Substitutions in a minibinder against an Actinoplanes calcium-binding protein

The target was a calcium-binding protein from Actinoplanes, or possibly one domain of it: MFSVNGKKLAAIGIAAAATTAFFASPAQAASAAKAEVVGKNSTVVRFTAAAGQANSLVITVSGRTITLNDKVAIKAGKGCKAVKGDKTKVKCTTARKATGLTVTLGDKNDFVDNNSAIPLTANGGTGDDTVFGGTGKDALSGGDGVDDVQGGNGNDTLRGGRGNDHVEGGPGQDKLYGDAGNDDLIGGDLDGELADSGDTIYGGAGNDFLLGGYGNDSLYGNAGNDNLVGGSGKDKLVGGAGTDTATQ

The starting minibinder had this sequence: DILDEIAVRFLRSNFKKQLGVDLPKVPISTGFKTLGEVIDFFEEEVKDKGLDSEDLEVMKIYLKRFFKFIKR

In silico complex, binder last:
Amino acid sequence: MFSVNGKKLAAIGIAAAATTAFFASPAQAASAAKAEVVGKNSTVVRFTAAAGQANSLVITVSGRTITLNDKVAIKAGKGCKAVKGDKTKVKCTTARKATGLTVTLGDKNDFVDNNSAIPLTANGGTGDDTVFGGTGKDALSGGDGVDDVQGGNGNDTLRGGRGNDHVEGGPGQDKLYGDAGNDDLIGGDLDGELADSGDTIYGGAGNDFLLGGYGNDSLYGNAGNDNLVGGSGKDKLVGGAGTDTATQ
Amino acid sequence: DILDEIAVRFLRSNFKKQLGVDLPKVPISTGFKTLGEVIDFFEEEVKDKGLDSEDLEVMKIYLKRFFKFIKR
Repeated sequence: MFSVNGKKLAAIGIAAAATTAFFASPAQAASAAKAEVVGKNSTVVRFTAAAGQANSLVITVSGRTITLNDKVAIKAGKGCKAVKGDKTKVKCTTARKATGLTVTLGDKNDFVDNNSAIPLTANGGTGDDTVFGGTGKDALSGGDGVDDVQGGNGNDTLRGGRGNDHVEGGPGQDKLYGDAGNDDLIGGDLDGELADSGDTIYGGAGNDFLLGGYGNDSLYGNAGNDNLVGGSGKDKLVGGAGTDTATQ
Repeated sequence: DILDEIAVRFLRSNFKKQLGVDLPKVPISTGFKTLGEVIDFFEEEVKDKGLDSEDLEVMKIYLKRFFKFIKR
């Protein structure tokens, strides 16, 4: 005989409609975020947020030690140790120079700053998120919500996801996808220090603003009424479906 | 200009979603010359908004990128 959490009173009133299965494990509501060393060669650090928590994660590196610092508690998994006196900070030691960071943020409005050159794979999940990739080759997704996704240096692959997103490639040759919603997509470095960093930008669905910046960029508005601005360099601008504005 | 408008939109969005602060107006035309000027201005703008020290560090990260964008 199972008693469902908070639905006990509702189940009495709608017993015939109580087709809802097994209620969720209590541990999900009390789970902490977790950091652990993973991968075949023990060179990847994985951070998994807990449901219902807003994260403010900052990642730094010194040698083979990766420090994860958050506003919420982090459970130290394999290869990681809690910092004495600080439940929100863990240090993970990789077997060799780290080759990757994987961050999954779940719900709520999250913040991730990778202040390192280790390649980041990150998913903001739901909620309005901020993800900074740092200087490595990053793969970043905002997920659902109004997100800010910035690759930083390196050749990055960036997705806004659903919602009205801001996606910025930074220096390097980047691929930007707005996906669904009305997005702002900025390809390259606007201060001109890194010449010839061509970007590829896809607006996706919705009314998007695409800016190539410096370099020879390819801008595709796709569906919706898009505003494409090439910037400096020899740019390819394709408005796509809808009523578009394209400015070299 | 449209690039300045985009910079303000990014900053306003980031302040709202991560700091819970609605910025009423951002005076890009004032010609901030240093990052210190930007930080000083926005610290004054948010001084009574209840931000803790970690929130202020996040704010400074946003302001550094904003300053780089407007000084292009």

All structures and binding effects were computed rather than measured.

The first candidate carried K17T, in helix 1 of the binder. K17 lay against target D128 and hydrogen-bonded to N109 and the backbone of D129 and V146. Introduced into this binder, K17T was a predicted setback for binding. The variant could not be placed reliably on the target, but threonine was probably too short to reach the backbone groups that lysine engaged. The starting design remained the parent, the best design so far and the basis of the next candidate.

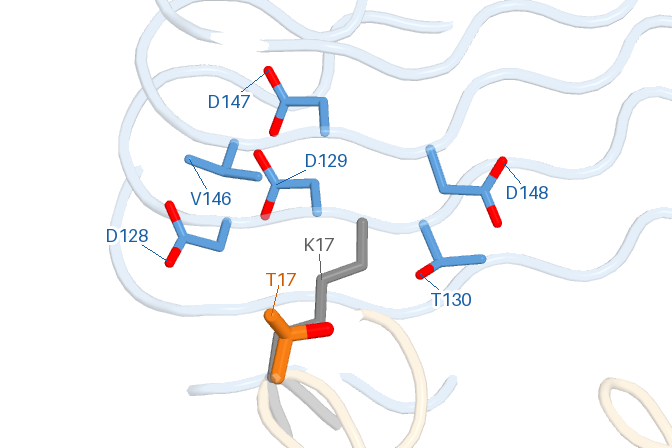
K17T is laid onto the parent's pose near target D128, D129 and V146, with the old side chain gray, the new one orange and target residues blue. Dashes in these pictures mark polar contacts in a single prediction; some don't hold up in repeat predictions, and the text doesn't count them.

K68Y, in helix 3, replaced a lysine that only grazed target D191. It appeared to impair predicted binding. The tyrosine's contacts were uncertain, although removing a positive charge near an acidic loop may have cost some attraction.

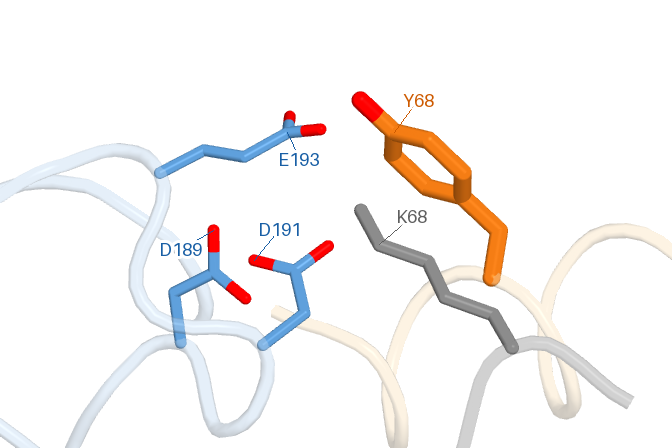
K68Y is overlaid on the parent's pose beside target D189, D191 and E193.

F10K changed a helix 1 phenylalanine that rested against target H166. In this variant, the modelled association with the target was weaker than in the parent. No dependable arrangement emerged, so the contacts offered no explanation. A long, charged side chain may have been a poor fit here.

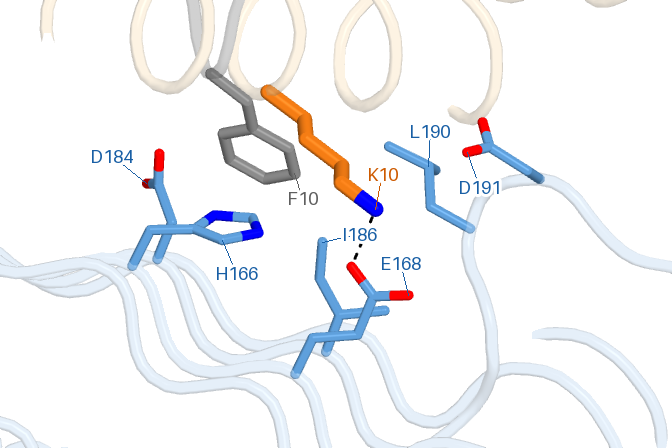
F10K is shown with target H166, E168 and D184.

Q18S shortened a helix 1 residue that hydrogen-bonded to the backbone of target D110 and D128. The computed interface after Q18S was plausibly less stable. Its geometry was unresolved, but serine, though also polar, presumably could not span the same distance as glutamine.

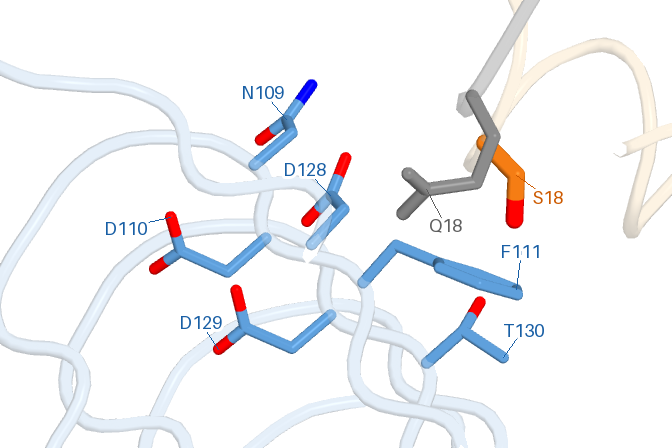
Q18S is superimposed on the parent's pose near target D110, F111 and D128.

The next candidate, R72I, altered the binder's last residue, which lay in a loop against target L190. When modelled, it appeared to impair binding. Isoleucine might seem a natural partner for leucine, but no trustworthy placement supported that pairing. Arginine's reach, or its charge near target D191, may have mattered more.

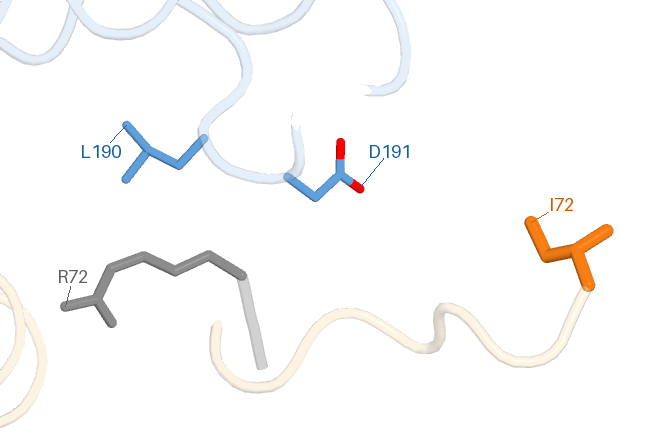
R72I is laid onto the parent's pose beside target L190 and D191.

R72E reversed the charge of the same arginine next to target L190. This substitution was a setback for predicted binding, and its contacts could not be assigned. Glutamate may have been repelled by the target's nearby aspartates, and both results at this position were consistent with a preference for positive charge.

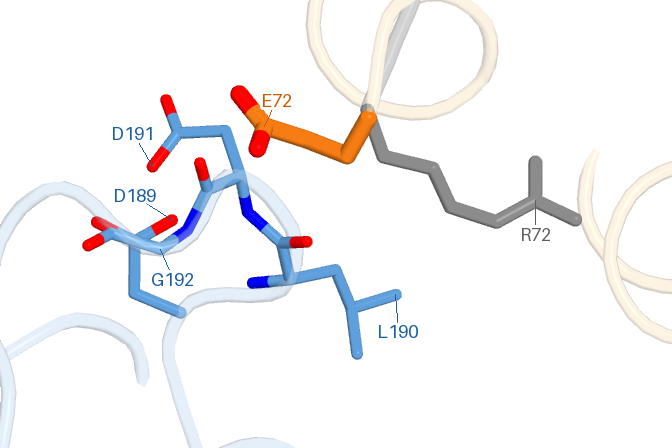
R72E is overlaid on the parent's pose near target D189, L190 and D191.

K17R kept the charge of the helix 1 lysine that reached the backbone of target D129 and V146. In the prediction, it appeared to weaken binding, and the binder's position was left in doubt. Taken with K17T, this suggested that the site needed lysine's length and compact amino tip, which arginine's broad guanidinium group could not imitate.

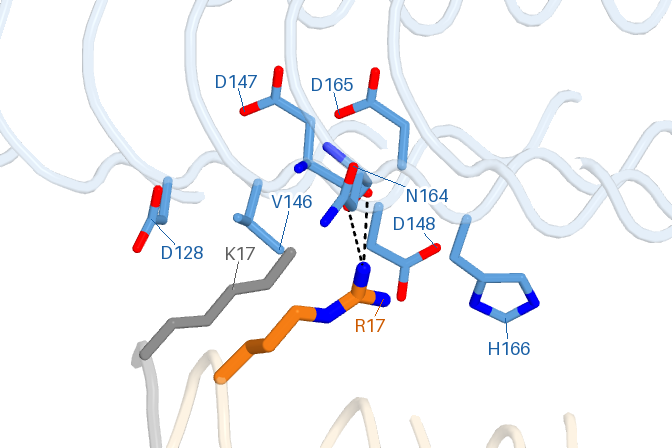
K17R is shown with target D128, V146, D147 and D148.

R65M replaced a helix 3 arginine that leaned on target F132 and hydrogen-bonded to Q150. In the R65M variant, binding was predicted to be weaker than in the parent. The new contacts were unclear. Methionine could in principle cover an aromatic ring, but it lacks arginine's charge and hydrogen-bond donors, which may explain the loss.

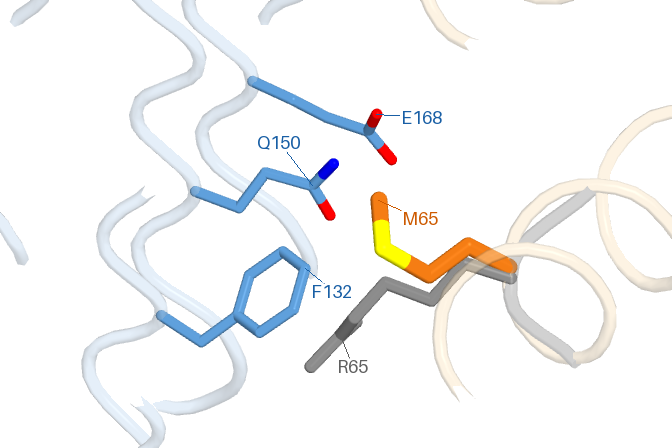
R65M is superimposed on the parent's pose beside target F132, Q150 and E168.

Y62W enlarged a helix 3 tyrosine that nestled against target F111, T130 and F132 and hydrogen-bonded to T130. The modelled interface after Y62W was plausibly less stable. Without a reliable structure the cause remained an inference: tryptophan may have been too bulky for the patch, and it has no hydroxyl to offer the threonine.

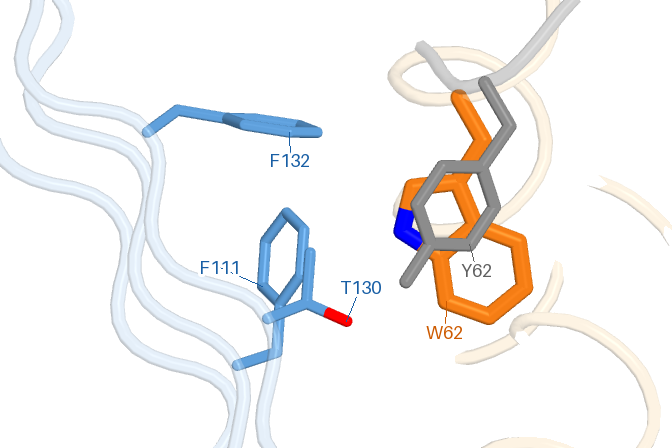
Y62W is shown with target F111, T130 and F132.

Modelled next was F69I, at a helix 3 position that contacted target L190, and it appeared to impair binding. The isoleucine could not be located with confidence. Although still hydrophobic, it is shorter than phenylalanine and branches near the backbone, so it may have covered the leucine less well.

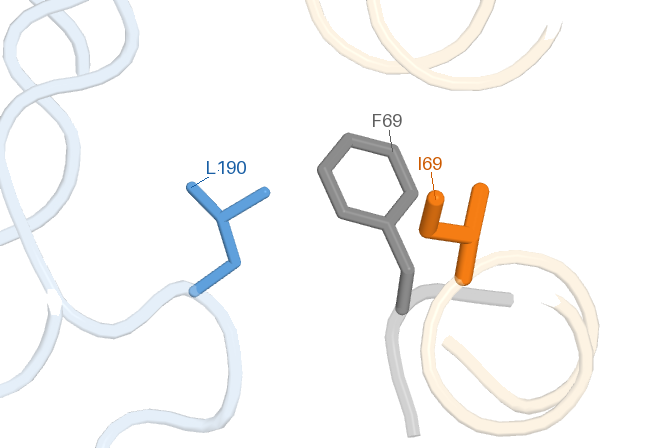
F69I is laid onto the parent's pose next to target L190.

K68I put an aliphatic side chain in place of the helix 3 lysine that brushed target D191. Introduced into the parent, it was a predicted setback for binding, with no well-defined complex. Since tyrosine and isoleucine differ in shape but are both uncharged, the lost charge was the simplest shared explanation. Electrostatic attraction does not require close packing.

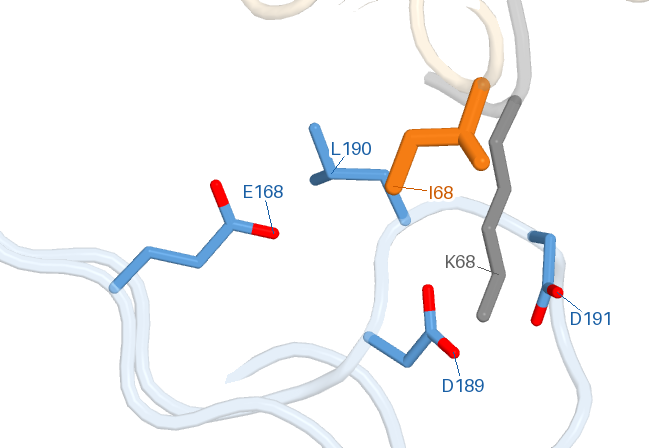
K68I is shown with target E168, D189, L190 and D191.

R65G removed the helix 3 side chain that met target F132 and Q150. It appeared to reduce computed binding, and the docking was uncertain. Like methionine, glycine could not supply arginine's polar interactions. It probably also gave up the packing and loosened the helix.

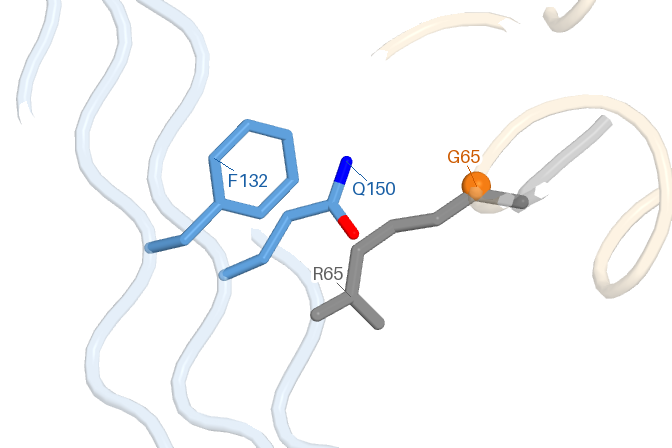
R65G is shown with target F132 and Q150.

E54H changed a helix 3 glutamate that made only glancing contact with target K71. In the E54H variant, predicted binding was far stronger than in the parent. H54 hydrogen-bonded to both the backbone and side chain of target S56 and fitted against S56, N69, D70 and K71. Elsewhere, binder K17 gained packing against target N109, and binder I61 against target D113. The imidazole ring probably suited this polar patch because it combines a flat surface with hydrogen-bonding nitrogens. Removing a negative charge near target D70 may also have helped. This candidate became the parent.

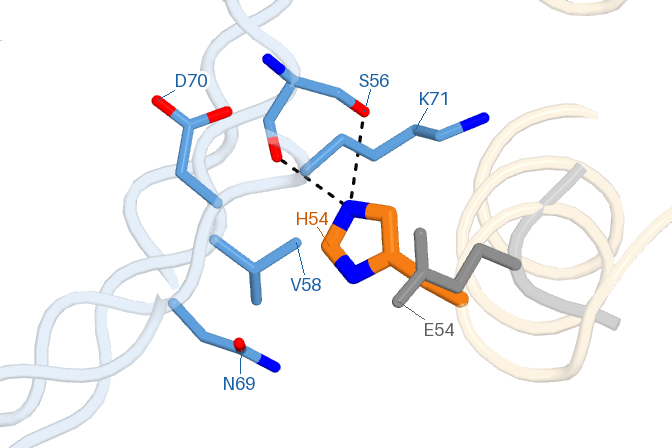
E54H is shown with target S56, N69, D70 and K71.

F10T was made in the new parent, where the helix 1 phenylalanine lay against target D148, D165 and H166. The computed interface after F10T was plausibly much more stable. Of those partners, T10 kept only H166. Binder Y62 regained a hydrogen bond to target T130, while binder N14 lost one to the same residue. These contacts did not readily explain so large a gain. A small, uncharged polar residue may have let the helix settle on this polar surface better than phenylalanine or lysine did, although lysine had been tried only without H54. F10T was carried forward with E54H.

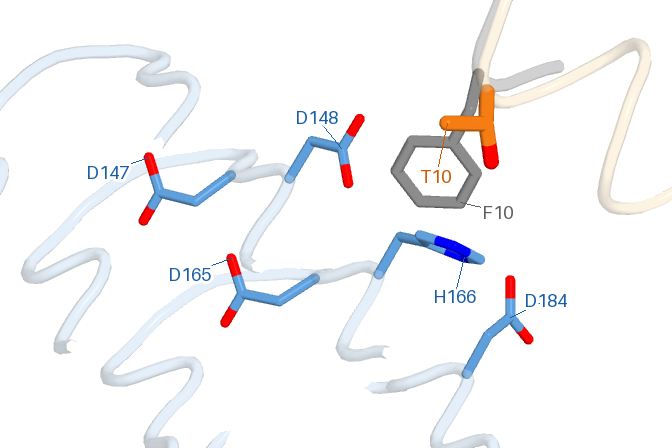
F10T is shown with target D148, D165 and H166.

V58L lengthened a helix 3 valine of the binder that sat against target F111. When modelled, it appeared to impair binding relative to the doubly substituted parent. L58 still touched F111, and binder K17 gained a hydrogen bond to target T130. However, binder Q18 lost its packing against F111, and H54 lost contact with target N69 and D70. The larger side chain probably shifted the binder enough to disturb neighbouring interactions, and the valine was retained.

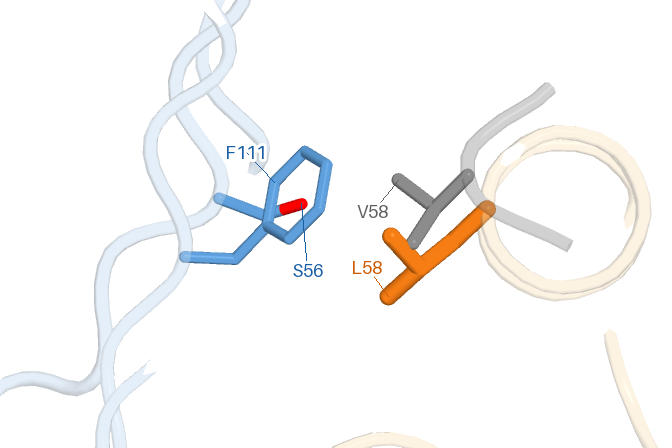
Binder V58L is shown with target S56 and F111.

The best design overall carried E54H and F10T, and was predicted to bind far better than the start, through a confidently modelled interface: DILDEIAVRTLRSNFKKQLGVDLPKVPISTGFKTLGEVIDFFEEEVKDKGLDSHDLEVMKIYLKRFFKFIKR

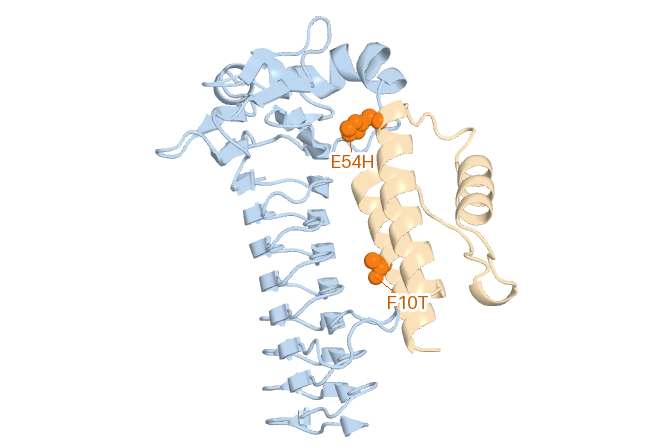
The whole final complex is shown with the target pale blue, the binder pale orange and the side chains introduced by F10T and E54H as orange spheres.

For this target, the predictions favored a binder that combined closely fitted packing with polar side chains of the appropriate reach. On helix 3, they favored histidine at 54 for the patch around target S56, a compact valine at 58 against F111, tyrosine at 62 across F111, T130 and F132, and phenylalanine at 69 against L190. Arginine suited binder position 65, where in the final model it lay on target F132, hydrogen-bonded to Q150 and formed a salt bridge with D113. On helix 1, they favored a small polar threonine at 10, with lysine at 17 and glutamine at 18 reaching the backbone of the target's loops.

Other parts of the modelled interface were never varied, so their preferences remained untested. Binder I2, L3 and I6 covered target F209, binder I61 lay across target F111 and F132, and binder N14 hydrogen-bonded to target D148. Salt bridges joined binder R9 to target D184, and binder D52 and D55 to target K71.

The predictions argued against shortening binder residues 17, 18 or 69, enlarging 58 or 62, placing lysine at 10 or arginine at 17, and removing the positive charges at 65, 68 and 72. Even conservative substitutions lowered predicted binding, which suggested that this surface was selective for the length and shape of a side chain as well as its chemical class.